# Fitting a nanobody to a helical patch on a carboxylesterase

The binder covers a mostly helical surface, where nonpolar side chains lie among charged ones, on pimeloyl-ACP methyl ester carboxylesterase from Actinomycetota.

Target sequence: MTQGAYAAVNGIDLYYEIHGAEHPGPPLIMLHGGAYTFHLSFGAVLGSLSAERKVIGVELQGHGHTADSDRPFTIRQCAEDVITLLDQLNIDQADFFGFSLGGLTATEVAVRAPERVRRLVLAASHFGRTRSVAYYSEITDVQLDSPRMPTEEQGAAMIRAYTEVAPNPDGFYEFVPKAQSEVHDFEGWSNEQLARLTMPILIIIGDTDFVRLEHAVDMKQSVPNAQLAILPGTTHLEVIRPDLVLPMVSAFLAQ

Starting nanobody (VHH): QVQLVESGGALVQPGGSLRLSCAASGFTFEISSDRWYRQAPGKEREWVAGIDKVVNLISYEDSVEGRFTISRDDARNTVYLQMNSLKPEDTAVYYCTKEELDFPTFGVTKYWGQGTQVTVSS

Here is the predicted structure of the unmutated complex.
Amino acid sequence: MTQGAYAAVNGIDLYYEIHGAEHPGPPLIMLHGGAYTFHLSFGAVLGSLSAERKVIGVELQGHGHTADSDRPFTIRQCAEDVITLLDQLNIDQADFFGFSLGGLTATEVAVRAPERVRRLVLAASHFGRTRSVAYYSEITDVQLDSPRMPTEEQGAAMIRAYTEVAPNPDGFYEFVPKAQSEVHDFEGWSNEQLARLTMPILIIIGDTDFVRLEHAVDMKQSVPNAQLAILPGTTHLEVIRPDLVLPMVSAFLAQ
Amino acid sequence: QVQLVESGGALVQPGGSLRLSCAASGFTFEISSDRWYRQAPGKEREWVAGIDKVVNLISYEDSVEGRFTISRDDARNTVYLQMNSLKPEDTAVYYCTKEELDFPTFGVTKYWGQGTQVTVSS
Repeated sequence: MTQGAYAAVNGIDLYYEIHGAEHPGPPLIMLHGGAYTFHLSFGAVLGSLSAERKVIGVELQGHGHTADSDRPFTIRQCAEDVITLLDQLNIDQADFFGFSLGGLTATEVAVRAPERVRRLVLAASHFGRTRSVAYYSEITDVQLDSPRMPTEEQGAAMIRAYTEVAPNPDGFYEFVPKAQSEVHDFEGWSNEQLARLTMPILIIIGDTDFVRLEHAVDMKQSVPNAQLAILPGTTHLEVIRPDLVLPMVSAFLAQ
Repeated sequence: QVQLVESGGALVQPGGSLRLSCAASGFTFEISSDRWYRQAPGKEREWVAGIDKVVNLISYEDSVEGRFTISRDDARNTVYLQMNSLKPEDTAVYYCTKEELDFPTFGVTKYWGQGTQVTVSS
């Protein structure tokens, strides 16, 4: 059946999967969340999306099948890896669907190479720490143990998915701090950079995400061509819910 | 706050056996990885064995594989290291560690015990 492949990009062997390869038109590049695999992030929607279009799932440095390396883990480097992959696959332009870390990566691709991005879907992502509207509050969520934060069961799922496929199954606890630190401390983009993102963008966030709703509104207002969907009763890690996401993402990407 | 207390270190003859215990208190997570390290006089600490609670992944340093067995008792929140066929080279202070995933931040916190002395000599 469809199996993954590796591409030698920028000094690592980047894992990717192609689904729905028979479908014409620009592929949909799907980029997972931090500490997640491609299938853990998108498994619930993959079948439906790939039934109608070509999908390319990528596992970023240190995630899933893609080994970590001595190379620093950064959003910029992840974006360079994705751009290099597009070059090697002869893909001039694609749609992007990024979840959390994957959203940061997709936005960085759009900033660095806007001509490569036709439409951009950002789920449970943020525009960084330098925004005047903060995306995160240590006090209200972490210190008060709020229901916005991930559960133990969700953490266990991350470890299980990683261990099943990772080249170093014992490496989760050593790698995760790198990814968490980069995502948590990401500075973001200038207003000038964001104003240049003229491609259509769909921003999706759950109403109980630890990423603040006020920040999601700021994201929408900082780019010229964005729509915002706020999903009821939905936390950060639950955002890729088929019942709500499939209809709106499919309609958005069909245009 | 998690605290780790090792016990069971002793003086034994070559070929003997010991069972080390590492009791954890003050906090309990379902998401953790437990490890044993050892440090011989004048040497750096070296990893000995590990066990991951979620996936039950067990691993050993090459020189102890087949002789040492790591296990855990979840009800007592205790990790054990059964050491058989002990050699003088196994003489060291043995430390247990616990690495826990901090759900709010997805960061990893590592805790260390204070160590228990194992001495293998005739």

All structures and binding outcomes here are computed predictions, not laboratory measurements. Residues are numbered sequentially along each chain, not by an antibody scheme. Each trial edits the best binder so far, called the reference.

## 1. V54W

Binder V54, in the CDR2 loop, rests against target A156, I159 and R160. Should V54W bind worse than the reference?

Yes, it is predicted to, and the starting design stays. The variant cannot be placed reliably on the target, perhaps because tryptophan is too bulky to sit this close to the helix.

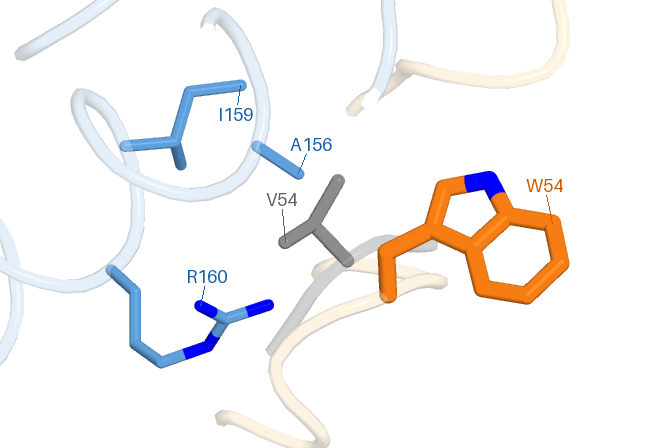
V54W beside target A156, I159 and R160, with the old side chain gray, the new one orange and target residues blue. These views use one predicted model apiece and draw its polar contacts as dashes; a bond that most other predictions lack is treated as absent in the text.

## 2. F29Y, R35L, V54L and F106W

In CDR1, F29 makes no lasting contact, while R35 forms a salt bridge with target D170. V54 meets target A156, I159 and R160, and F106 in CDR3 meets target P150, M158 and Q180. Are these edits likely to strengthen binding?

No, they probably weaken it and are dropped. No dependable bound structure emerges. Removing arginine's charge is one possible cause, but no edit is isolated.

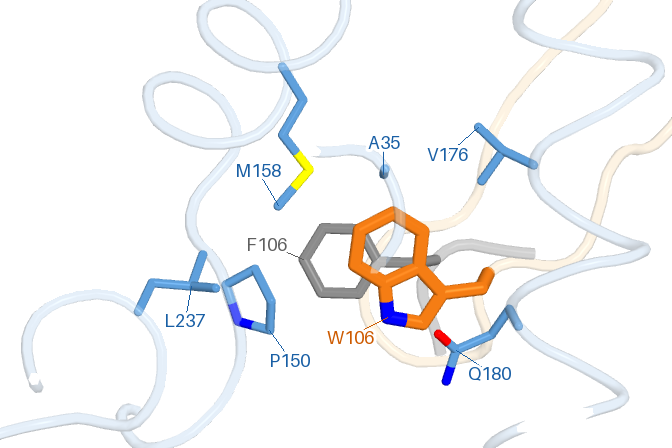
F106W among target A35, P150, M158, V176, Q180 and L237.

## 3. L57Y and F103L

L57 in CDR2 touches target P169 and D170; F103 in CDR3 touches target T151, E152 and G155. Is this pair likely to reinforce the interaction?

Yes, predicted binding improves, and the variant becomes the reference. Y57 lies against target T163 and P169, L103 keeps only E152, and binder V54 loses target I159. Aromatic rings often pack well against proline, which may help, though either edit could be responsible.

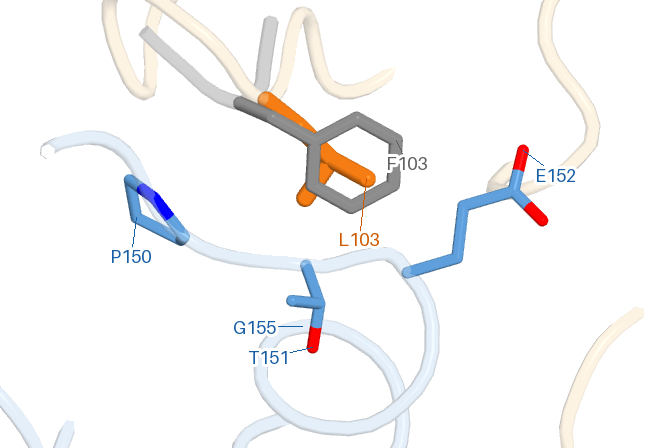
F103L beside target P150, T151, E152 and G155.

## 4. I31M

I31 in CDR1 now contacts target E152, G155 and I159. Is I31M predicted to strengthen or weaken binding?

Neither; predicted binding stays about the same, and the reference stands. M31 meets target A156 and I159, while binder V54 regains I159 and binder L101 reaches target Y173. One nonpolar fit seems to replace a comparable one.

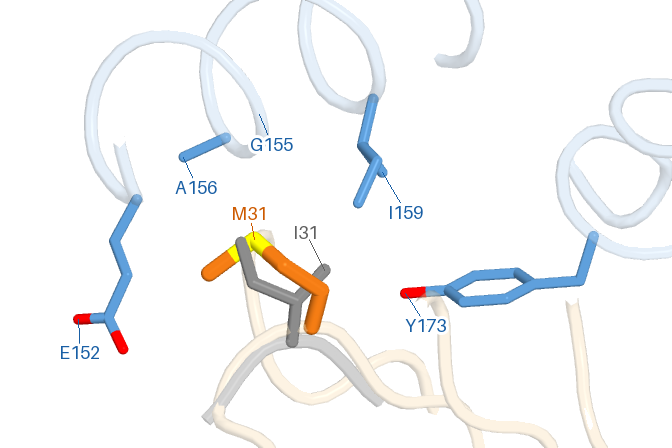
I31M among target E152, G155, A156, I159 and Y173.

## 5. I31V and V55K

Binder I31 sits against target E152, G155 and I159, and V55 in CDR2 against target I159, R160 and T163. Should this variant bind worse than the reference?

Yes, it is predicted to bind far worse and is discarded. Its position on the target is uncertain. Lysine may be repelled by target R160, and the shorter valine may lose packing.

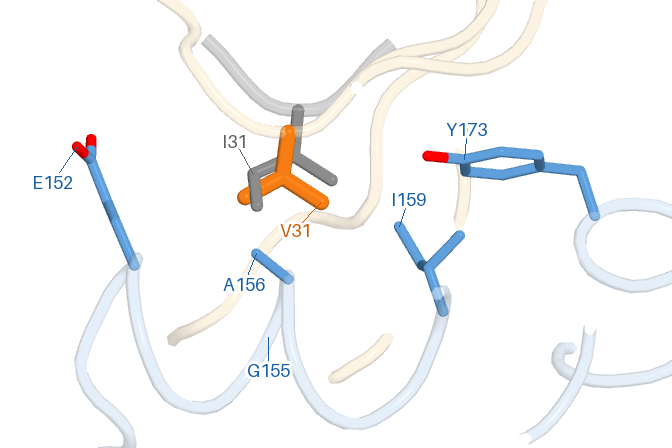
I31V among target E152, G155, A156, I159 and Y173.

## 6. V108M

V108 in CDR3 nestles against target Y173 and P177. Is V108M likely to strengthen binding?

No, predicted binding falls sharply, so valine stays. The variant finds no convincing placement, which suggests that a long, flexible side chain fits poorly against these rings.

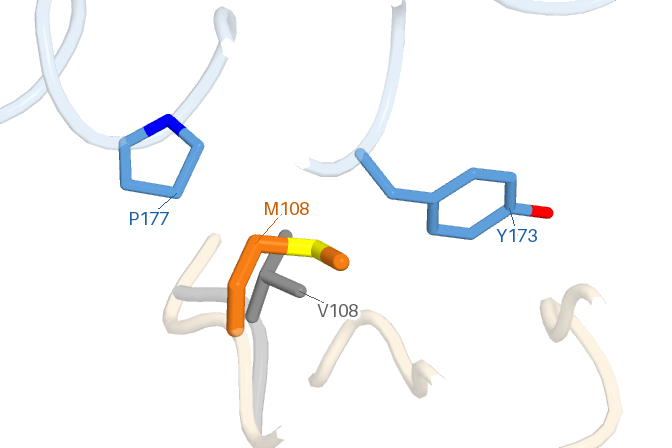
V108M beside target Y173 and P177.

## 7. V108L

Leucine now replaces the same binder valine beside target Y173 and P177. Is the interaction likely to be reinforced?

No, it is predicted to be undermined, and valine stays again. L108 keeps both partners and binder V54 gains target I159, so the contacts do not explain the loss. Together with methionine, the result suggests a preference for valine's compact shape.

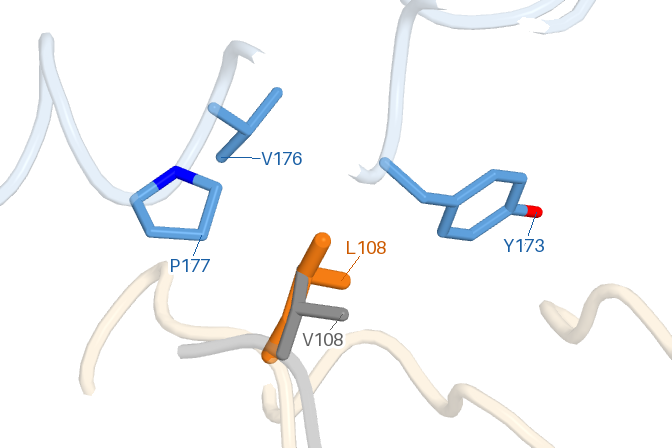
V108L beside target Y173, V176 and P177.

## 8. S33I

S33 in CDR1 touches target Y173. Is S33I predicted to strengthen or weaken binding?

It is predicted to strengthen it, and the edit joins the reference. I33 contacts both D170 and Y173. Binder D52, V54 and L103 also gain packing against target Y173, I159 and G155, respectively. Isoleucine probably covers the tyrosine ring better than small, polar serine can.

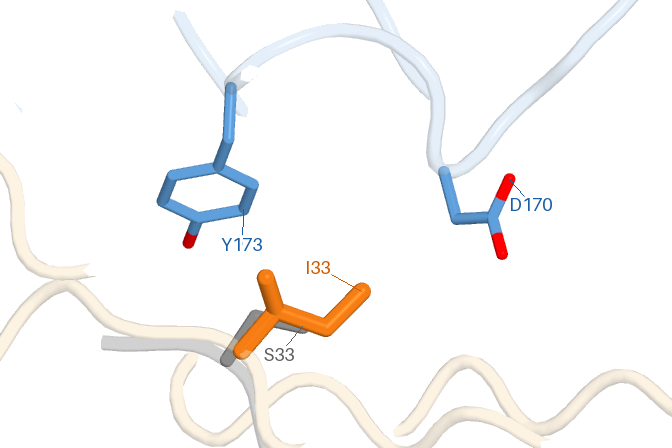
S33I beside target D170 and Y173.

## 9. D52P and L101G

D52 in CDR2 rests against target Y173 and hydrogen-bonds to it; L101 in CDR3 only grazes target F172, Y173 and V176. Should this variant bind worse than the reference?

Yes, the prediction is much worse, and neither edit is kept. No reliable complex results. Proline's side chain cannot make aspartate's hydrogen bond, and glycine may loosen CDR3; either could matter.

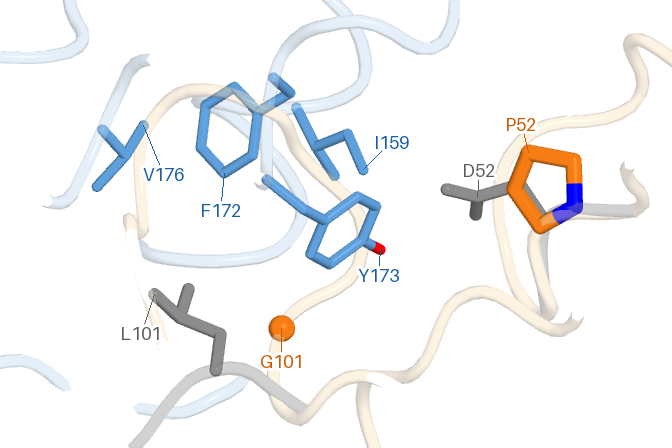
D52P and L101G laid onto the earlier design's pose, near target I159, F172, Y173 and V176.

## 10. R35Y and V54L

Binder R35 holds target D170 through a salt bridge and a hydrogen bond to its backbone. V54 contacts target A156, I159 and R160. Are these edits likely to strengthen binding?

No, they are expected to weaken it greatly and are dropped. Y35 keeps the hydrogen bond without the salt bridge, and L54 touches only A156. Binder L101 gains target Y173, apparently too little to offset the lost charge pairing, the lost packing or both.

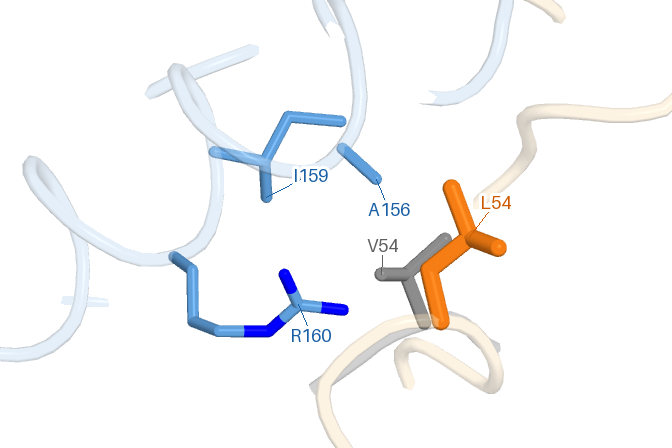
V54L beside target A156, I159 and R160.

## 11. I31L and T105H

Binder I31 now touches target G155 and Y173, and the backbone of T105 in CDR3 hydrogen-bonds to target Q180. Is this pair likely to reinforce the interaction?

No, the prediction barely moves, and the reference stands. L31 meets target G155, A156 and I159, H105 trades the hydrogen bond for contact with target V142, and binder L103 gains target P150. Gains and losses may cancel.

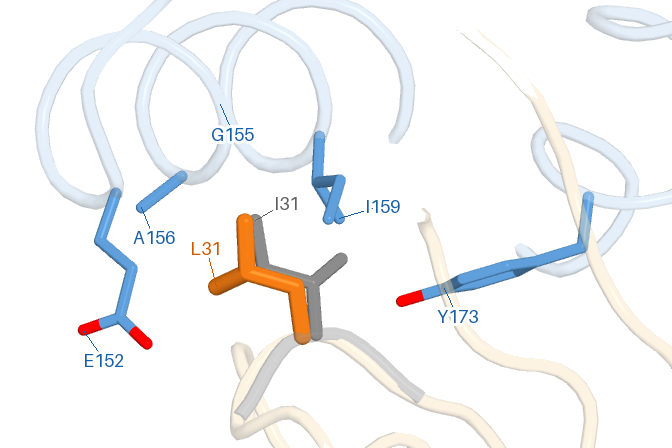
I31L among target E152, G155, A156, I159 and Y173.

## 12. I31L and V55T

Binder I31 again starts against target G155 and Y173, and V55 against target I159, R160 and T163. Is this variant predicted to strengthen or weaken binding?

It is predicted to strengthen it greatly and becomes the reference. L31 spans target E152, G155, A156 and I159, T55 keeps valine's partners, and binder L103 shifts from target G155 to P150. Leucine may fit the helix better, while threonine keeps valine's shape and adds a hydroxyl that may suit its polar neighbours. Neither edit is tested alone, so the credit cannot be divided.

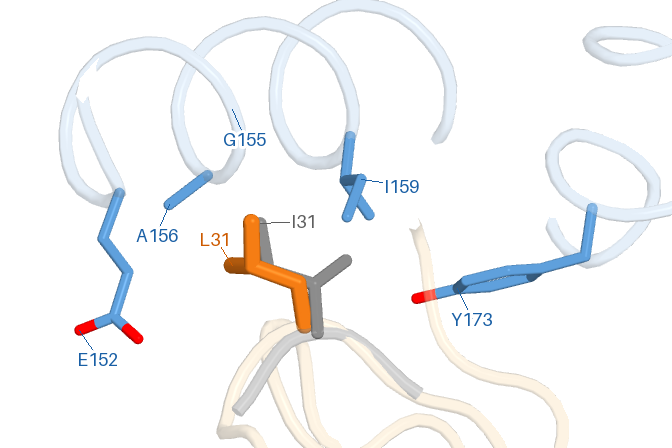
I31L beside target E152, G155, A156, I159 and Y173.

## 13. D52N and F106W

Binder D52 hydrogen-bonds to target Y173, and F106 lies against target P150, M158 and Q180. Should this variant bind worse than the reference?

Yes, predicted binding is worse, and the reference stays. N52 loses the bond and only brushes target I159, T163 and Y173. W106 adds target A35 and V176, while binder L101 loses target F172. Neutral asparagine may be a poorer partner for tyrosine than charged aspartate, though it is not tested separately.

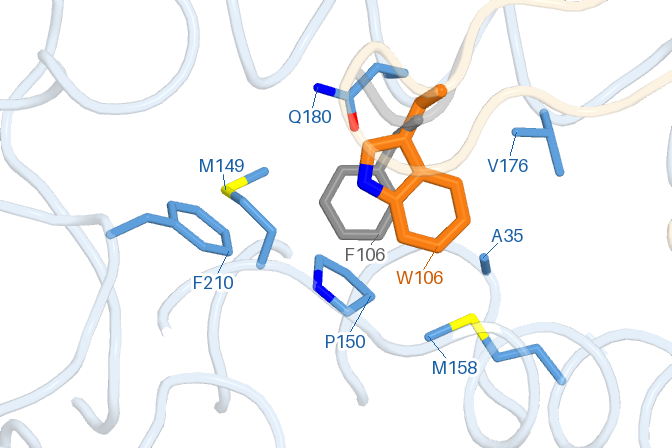
F106W among target A35, P150, M158, V176 and Q180.

## 14. P104G and F106W

P104 in CDR3 skims target V142, L144 and M149, while F106 contacts target P150, M158 and Q180. Is this pair likely to strengthen binding?

No, it is predicted to be neutral and is not kept. G104 grazes only M149, and W106 retains phenylalanine's partners. Tryptophan seems tolerable here, which points tentatively to D52N as the problem in trial 13.

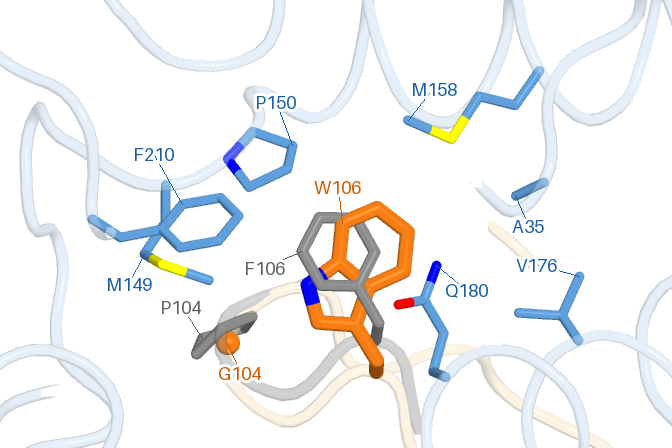
F106W and P104G near target M149, P150, M158 and Q180.

## 15. L31Q and Y57F

Binder L31 covers target E152, G155, A156 and I159; Y57 covers target T163, P169 and D170. Are these edits likely to reinforce the interaction?

No, they are predicted to undermine it severely and are discarded. No trustworthy bound arrangement appears. Glutamine may bury a polar amide against a largely nonpolar surface, and losing tyrosine's hydroxyl could also contribute.

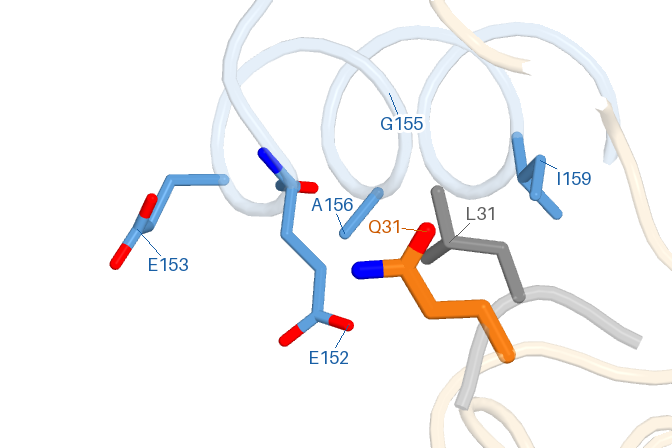
L31Q laid onto the earlier design's pose, near target E152, G155, A156 and I159.

## 16. F29S, E99N, E100Q and P104G

F29 in CDR1 and E100 in CDR3 have no steady partners. Also in CDR3, E99 touches target Y173, and P104 skims target V142, L144 and M149. Is this set predicted to strengthen or weaken binding?

It is predicted to strengthen it, and all four edits are kept. S29 hydrogen-bonds to target E152, and binder E30 exchanges packing there for a backbone hydrogen bond. N99 stays on Y173, Q100 remains free, and G104 grazes target I139 and M149. Binder R35 loses its salt bridge to target D170. The new bonds may help, as may shedding negative charge near an acidic surface, but no edit is isolated.

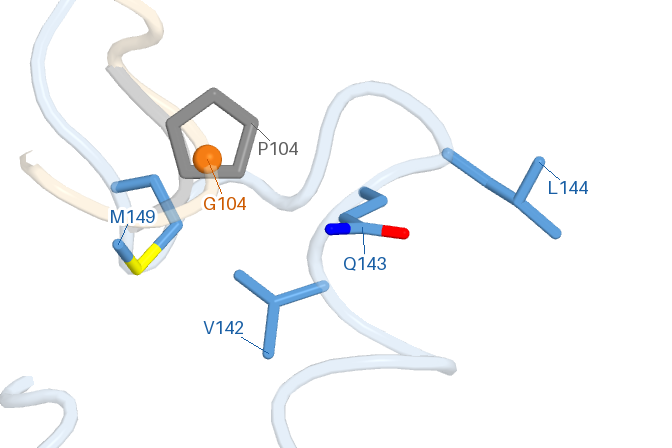
P104G beside target V142, Q143, L144 and M149.

## What this target wants from a binder

The best design comes from trial 16 and carries F29S, I31L, S33I, V55T, L57Y, E99N, E100Q, F103L and P104G. Its interface is confidently modelled, and its predicted binding is far better than the starting design's.

Final sequence: QVQLVESGGALVQPGGSLRLSCAASGFTSELSIDRWYRQAPGKEREWVAGIDKVTNYISYEDSVEGRFTISRDDARNTVYLQMNSLKPEDTAVYYCTKNQLDLGTFGVTKYWGQGTQVTVSS

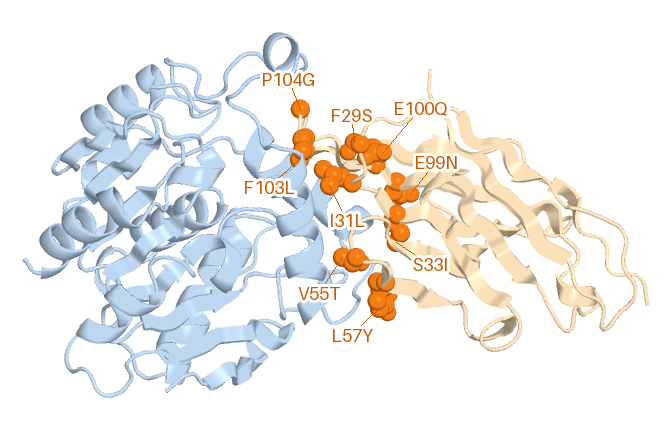
The whole final complex, with the target pale blue, the binder pale orange and side chains that differ from the start as orange spheres.

The predictions favor surrounding target Y173 with a nonpolar isoleucine at binder position 33, a hydrogen-bonding aspartate at 52 and a compact valine at 108. Along the target helix from E152 to T163, they favor leucine at 31 and small branched side chains at 54 and 55, with tyrosine at 57 reaching target P169. An aromatic ring at binder position 106 covers target P150 and Q180.

Polar groups meet the target's acids in the favored design: binder S29 bonds to E152, while R35 bonds to the backbone of D170 and pairs with E174.

The predictions argue against enlarging binder V54 or V108. Less certainly, because these edits come in combinations, they discourage replacing R35 or D52, or placing glutamine at 31 or lysine at 55.